The binder covered a patch of an RloB domain-containing protein from Rhodobacterales made mainly of two helices and their adjoining loops. It was a mixed surface, with valine and leucine side chains set among acidic and basic ones.

The target's sequence: MARRSFRAKYRKELKRRGADRDVPDRVLIVTEGSKTEPDYFRKLIAELGLRTAQVRITGDGGSAPVSVVEDGLRILQQDPDFEQVYFVFDRDRHDSYDGALDTIKGLGKKRAYKGVTIVAVTSVPCFEIWFMMHVSQSRKPYESAKTGGSPGSAVLSDLKKTDLFACYEKGECAQFDEIAPFRDDAKSRAGLFLTQAQEEGTTEFHENPSTRVHLVVGALETLSKVNRKI

The starting minibinder, 80 residues long: MSLYEQVMAKFEKMKRLFEEVKPDGTKEVQTKFKAVIIFISDVTPDDADDYEMLDYFKGALERNIKLAKKFIKEAKERAQ

The predicted pose of the binder on its target:
Amino acid sequence: MARRSFRAKYRKELKRRGADRDVPDRVLIVTEGSKTEPDYFRKLIAELGLRTAQVRITGDGGSAPVSVVEDGLRILQQDPDFEQVYFVFDRDRHDSYDGALDTIKGLGKKRAYKGVTIVAVTSVPCFEIWFMMHVSQSRKPYESAKTGGSPGSAVLSDLKKTDLFACYEKGECAQFDEIAPFRDDAKSRAGLFLTQAQEEGTTEFHENPSTRVHLVVGALETLSKVNRKI
Amino acid sequence: MSLYEQVMAKFEKMKRLFEEVKPDGTKEVQTKFKAVIIFISDVTPDDADDYEMLDYFKGALERNIKLAKKFIKEAKERAQ
């Protein structure tokens, strides 16, 4: 049975938004199972005054990139009415990283998703590099140690050396309000690191260190601005 | 051979490589390629005219086949 083709056809024909563009976008954010990422985004949508019906955040998958993709595909099969879809996951040492990127790219090529923003929101080595960009200008690469911890644990170690994150623990972004004044600086730094890595010839999504979280933050800020003008 | 048939032939090759390592219990290969296998498993003959998607996945499968062969070779060398 061609259920997927049938649903894709109905999605296109039953679009919530016709030619009239005064209806705001619905956004899907799919995160790994850590409480930090969904907690951060929930606090951000609350600060921006966005409604949970408009921005759906999931975070009950495992930490592996493949788990994020599986969760997002399941959700899109059941509720395809999103204009923006963000898959948020870490590089760290995950063997499924490149496969997840291929799958997300392939999803974005489907005829049914023409005009839908679909982005792999990667962090190298991990989400905490986004927090580091609030408090540091360092472009120090994070590599696997020969005998020790993951690149992600090295980021956590460096993060905890900063005044603002000395007591940081995974599971909650307790520092959300304290780092908010530095968010614009962090967005600029995240963009600059990607540009600098491009100029150095680094393969896309393998920039180290890097994050694409600033793209989600900017998209949500734009969405909040559009809502206030309607 | 249609683009759809080319993609499905490469997917069958990828599955055979996956079966080759599966009895050895090599979790690394299973984890590394799981997402691509999941997505391609959902492709049906009804998708045969979605040329942009199929062309992308043809390339992705070629890359993943090359990587799978590398992992199989390295796994055999470690076992020796």

Every structure and outcome here was computed from models of the interface, and none was measured. Each step swapped binder residues in the working design, meaning the best one so far.

The first step modified the binder through Asp50→Trp, and predicted affinity fell sharply. Asp50, in a binder loop, had hydrogen-bonded to the backbone of target Arg111. Tryptophan's bulky ring cannot accept such a bond as a carboxylate does, which may explain the loss, though the variant could not be placed reliably on the target. Asp50 stayed.

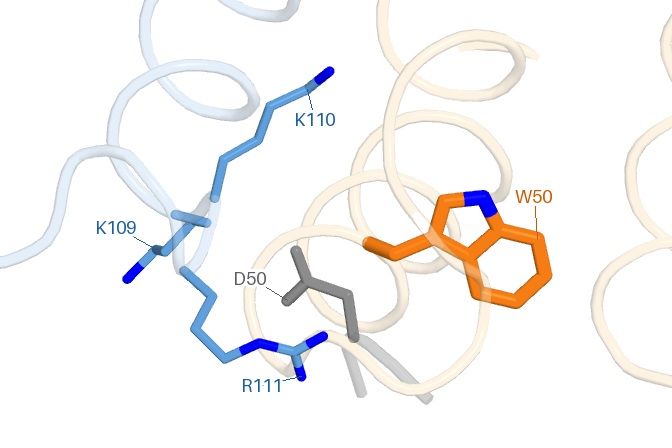
Asp50→Trp laid onto the earlier pose, with the old side chain gray, the new one orange, and target Lys109, Lys110 and Arg111 blue. Dashes in these pictures mark polar contacts in a single prediction; a bond that most other predictions lack is treated as absent in the text.

The binder bearing Val29→Trp + Phe39→Leu, both in its second helix, was predicted to engage the target far more tightly. Position 29 made no lasting contact before or after. Phe39 had rested against target Leu73, Thr103, Leu107 and Lys110; the smaller leucine traded Leu73 for Gly106 and hydrogen-bonded through its backbone to Lys110. The whole binder shifted, bringing its Thr31 onto target Val66. Leucine may have let the helix settle better, but neither swap was tried alone. Both entered the working design.

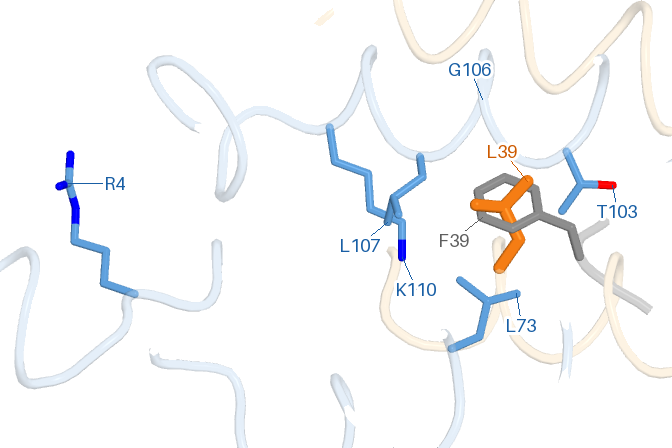
Phe39→Leu among target Leu73, Thr103, Gly106, Leu107 and Lys110.

With Lys32→Asn, the binder's modelled hold tightened. Both side chains lay against target Val66, and the gains came elsewhere on the second helix: binder Glu28 hydrogen-bonded to the backbone of target Asp95, and binder Trp29 settled against Asp95 and Ser96. Binder Leu39 lost its packing with target Lys110. The shorter, neutral side chain perhaps let this end of the helix draw closer. The swap was kept.

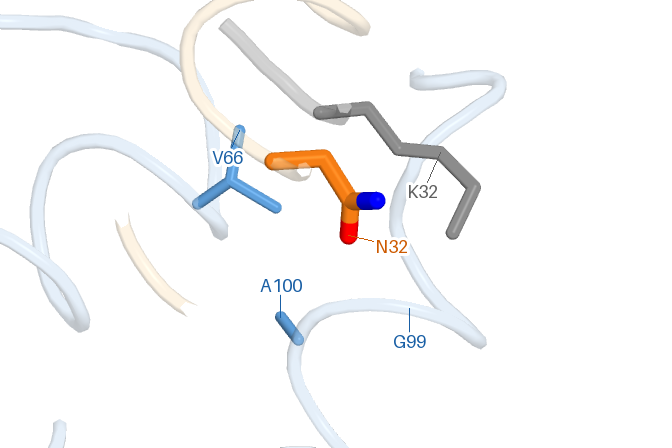
Lys32→Asn beside target Val66, Gly99 and Ala100.

The computed effect of Asp47→Glu + Ala60→Thr on binding was about neutral. Loop position 47 had no steady partner with either acid. On the third helix, Ala60 had only grazed target Asp102, whereas threonine packed against it and added a hydrogen bond. Losses elsewhere, including the salt bridge from binder Lys34 to target Glu70, may have cancelled that gain. Neither swap was kept.

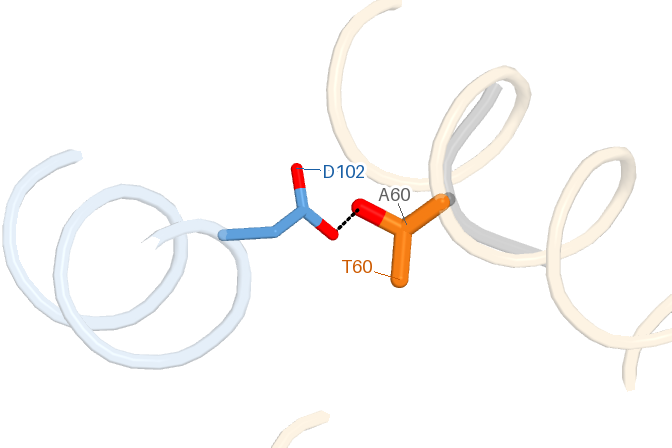
Ala60→Thr beside target Asp102.

The next step introduced Asn32→Trp + Asp50→Trp, and expected affinity dropped steeply. Trp32 retained the contact with target Val66, reached Gly99 and hydrogen-bonded to Thr103. But Asp50 had by now packed against target Arg111 and formed a salt bridge with it, and Trp50 did neither. Binder Glu28 also lost its bond to the backbone of target Asp95. The first step casts suspicion on Trp50 without clearing Trp32. The pair was dropped.

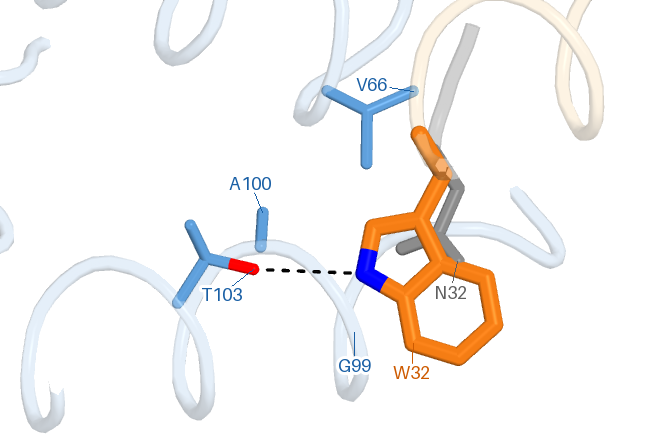
Asn32→Trp with target Val66, Gly99, Ala100 and Thr103.

A binder carrying Trp29→Glu + Met53→Glu was modelled to bind about as tightly as the working design. Glu29 gave up the ring's contacts with target Asp95 and Ser96. On the third helix, Glu53 lay along target Lys109 and Lys110 as methionine had, and added a hydrogen bond to the Arg111 backbone. An acid suits that basic stretch, so a gain there may have balanced a loss at position 29. The working design stood.

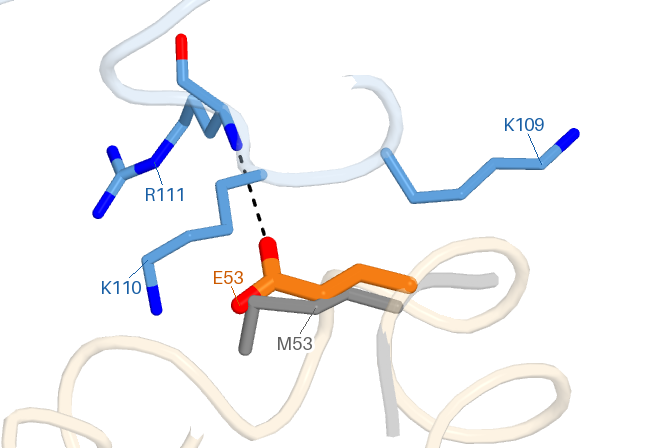
Met53→Glu alongside target Lys109, Lys110 and Arg111.

With Ala35→Tyr + Val43→Tyr + Asp50→Gln, the predicted hold loosened greatly, and no dependable binding arrangement emerged. Ala35, on the second helix, had sat against target Glu70, where a large ring might not fit. Glutamine removed the charge that had paired with target Arg111, while Val43, in the loop, had no steady contact to lose. Crowding and the missing charge were both plausible causes. All three swaps were discarded.

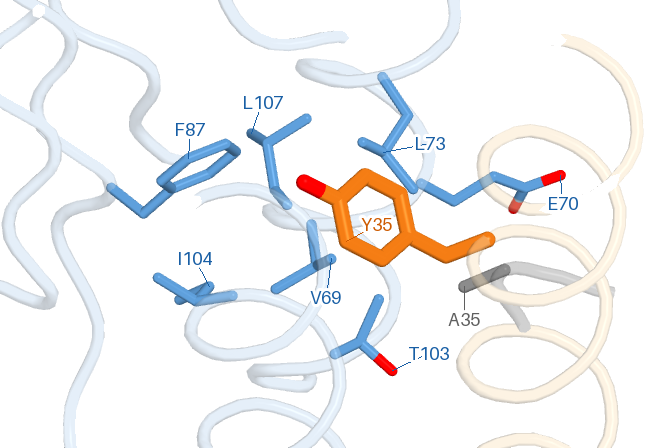
Ala35→Tyr laid onto the earlier pose, near target Val69, Glu70, Leu73, Thr103 and Leu107.

The effect of Glu28→Lys + Lys34→Thr on computed binding was detrimental. Glu28 had nestled against target Ala64 and Ser96, hydrogen-bonding to the Ser96 side chain and the backbones of Asp95 and Ser96. Lysine exchanged all this for a salt bridge to Asp95, and binder Trp29 lost its contacts too. Thr34 still touched target Glu70 but could not form Lys34's salt bridge. One new charge pair seemingly could not replace a fitted network, and the variant was set aside.

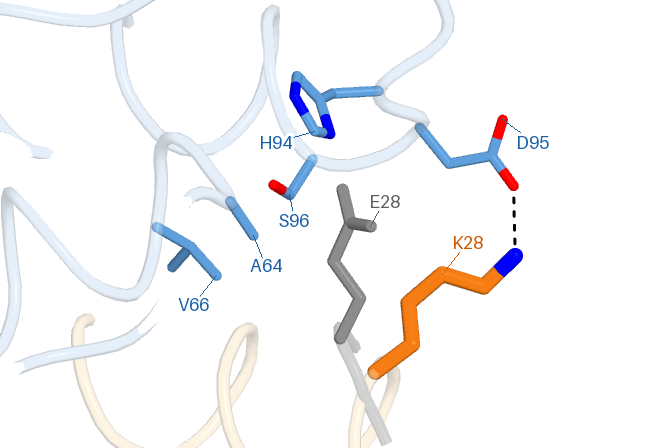
Glu28→Lys near target Ala64, His94, Asp95 and Ser96.

Through Gly25→Leu + Lys34→Thr + Met53→Ala the binder was modified again, and its predicted affinity rose. Loop position 25 had no regular contact either way. Lys34 had paired with target Glu70 but also sat near the positive Arg74; threonine only brushed both, removing attraction and repulsion together. Ala53 kept methionine's contact with target Lys109 but not Lys110, and binder Asp50 traded its salt bridge with target Arg111 for a bond to that residue's backbone. These contacts do not clearly explain the gain, especially as Thr34 also appeared in the preceding loss. All three were carried forward.

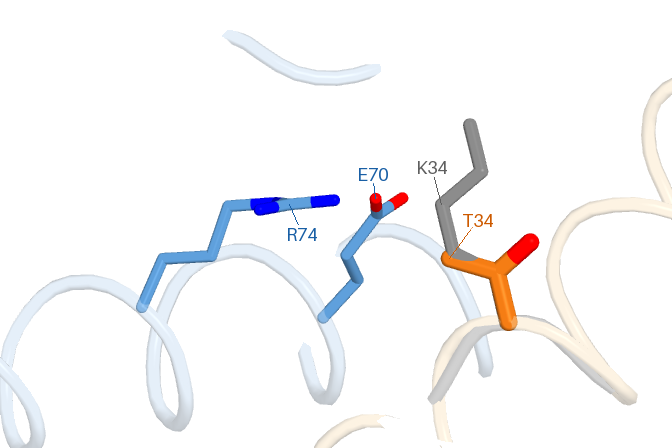
Lys34→Thr with target Glu70 and Arg74.

The binder with Asn32→Gln + Ile38→Met was expected to engage the target about as tightly as the new working design. Both longer side chains reached further from the second helix: Gln32 added target Gly99 to Val66, and Met38 added target Glu70 to Leu73 and Arg74. The cost of ordering more flexible side chains may have offset the extra contact. Neither was adopted.

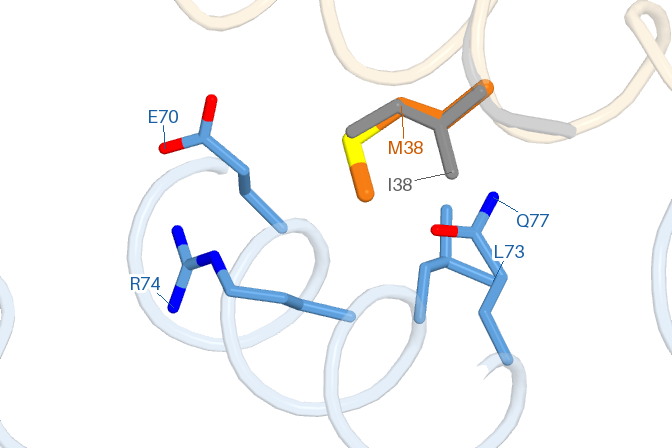
Ile38→Met among target Glu70, Leu73, Arg74 and Gln77.

With Glu28→Phe + Asn32→Trp, the modelled grip became far looser, and the binder's position was uncertain. Phenylalanine could not make Glu28's hydrogen bonds to target Asp95 and Ser96, and tryptophan added bulk where Asn32 had met target Val66. Either might have unseated this end of the helix. The working design remained.

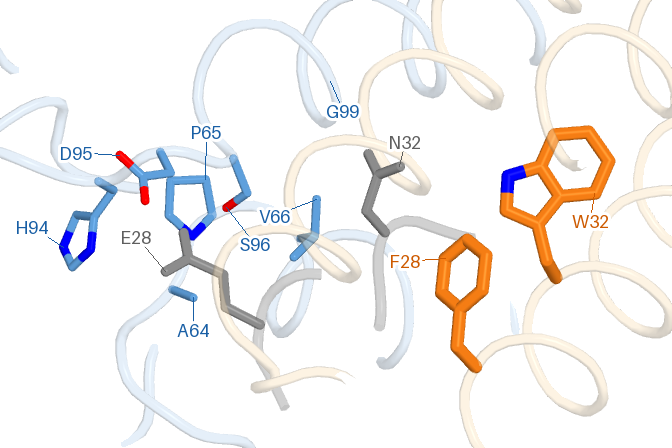
Glu28→Phe + Asn32→Trp laid onto the earlier pose, near target Ala64, Val66, Asp95, Ser96 and Gly99.

The predicted effect of Val43→Leu was essentially neutral. Neither side chain at this loop position touched the target consistently, so a slightly longer hydrocarbon presumably had little to act on. Valine stayed.

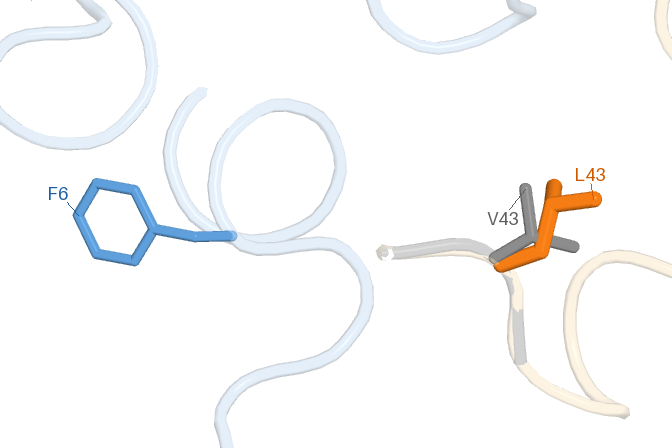
Val43→Leu with target Phe6.

Phe57→Trp + Arg63→Glu altered the third helix, and computed affinity held roughly steady. Phe57 had leaned on target Gly106 and Lys110; tryptophan, whose ring can donate a hydrogen bond, bonded to the Gly106 backbone and lay against Lys109 and Lys110. Glu63 gave up arginine's salt bridge to target Asp102, and binder Tyr56 moved its hydrogen bond from that residue's side chain to its backbone. Gains and losses may have evened out, and neither swap was retained.

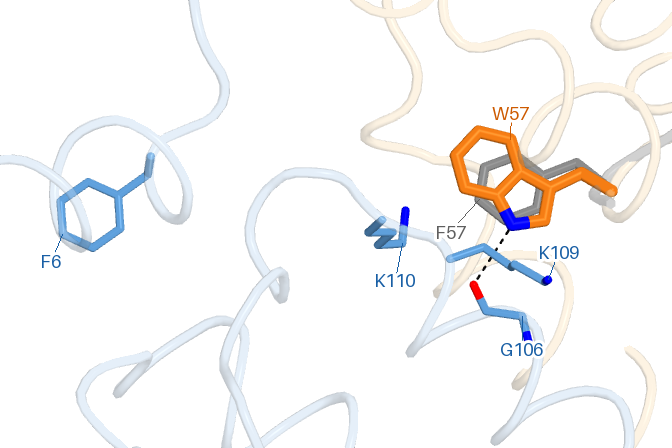
Phe57→Trp with target Phe6, Gly106, Lys109 and Lys110.

The variant bearing Thr31→Leu + Phe57→Leu was predicted to bind about as well as the working design. Leu31, on the second helix, kept target Val66 and exchanged Glu70 for Ser67. Leu57 lost target Lys110 and only skimmed Gly106. Either the aromatic ring mattered little or Leu31 compensated. The pair was left behind.

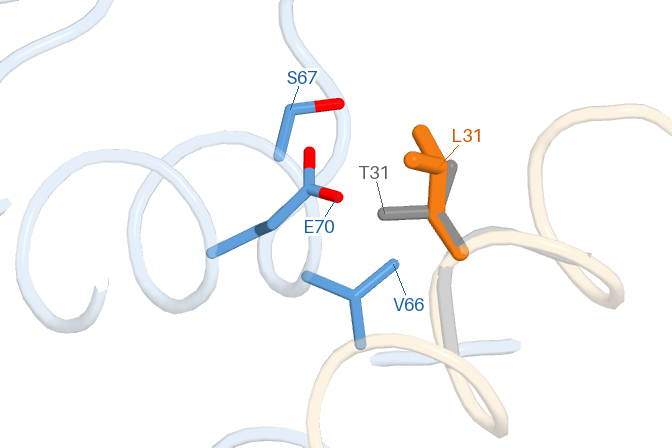
Thr31→Leu beside target Val66, Ser67 and Glu70.

With Leu39→Lys + Ser41→Tyr, both on the second helix, the computed hold weakened markedly. Leu39 had been tucked against target Thr103, Gly106 and Leu107, whereas lysine lay against Glu70 and Thr103. Tyr41 lost serine's faint touch on target Gln77. The binder shifted, separating its Asn32 from target Val66 and costing its Glu28 a hydrogen bond to target Ser96. A charge in a largely nonpolar site was the likelier cause, though it was not tested alone. Both swaps were rejected.

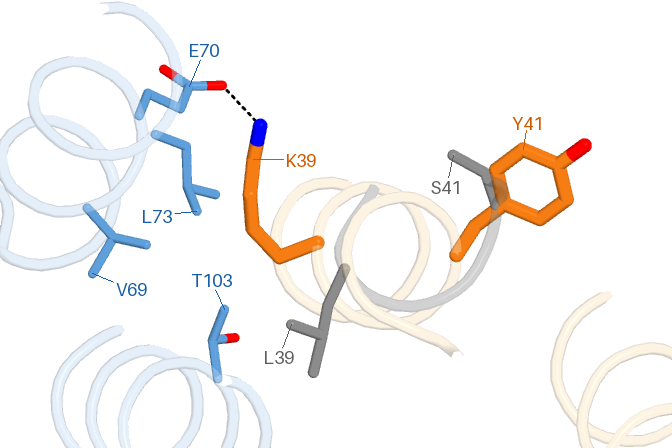
Leu39→Lys + Ser41→Tyr, with the old binder laid onto the new pose, near target Val69, Glu70, Leu73 and Thr103.

The best design overall came from the ninth step. It carried Gly25→Leu + Val29→Trp + Lys32→Asn + Lys34→Thr + Phe39→Leu + Met53→Ala and was predicted to bind far better than the start.

Its sequence: MSLYEQVMAKFEKMKRLFEEVKPDLTKEWQTNFTAVIILISDVTPDDADDYEALDYFKGALERNIKLAKKFIKEAKERAQ

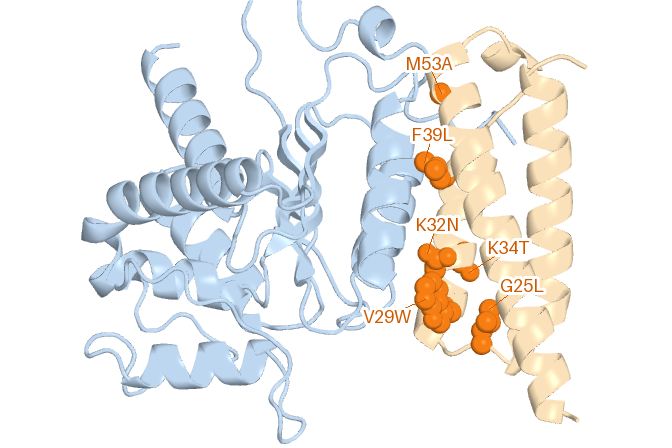
The final complex, with the target pale blue, the binder pale orange and the side chains that differ from the start as orange spheres.

Along the binder's second helix, the predictions favored a hydrogen-bond acceptor, Glu28, facing the target's Asp95 and Ser96, with Trp29 alongside. They preferred a compact, neutral side chain at position 32 against target Val66, and aliphatic ones at 38 and 39 over target Leu73 and Leu107. Further on, the best model met the target's basic stretch with acids: binder Asp42 at Lys110, binder Asp49 and Asp50 at Arg111, and binder Glu52 at Lys109. Binder Tyr56 lay across the target helix from Asp102 to Lys109.

Binder positions 31, 53, 57, 60 and 63 tolerated change in the combinations tried, and extra contacts did not guarantee a predicted gain. The clearest thing to avoid was tryptophan in place of Asp50. On the weaker evidence of combined swaps, the predictions also disfavored losing Glu28, putting large rings at 32 or 35, and placing a positive charge at 39.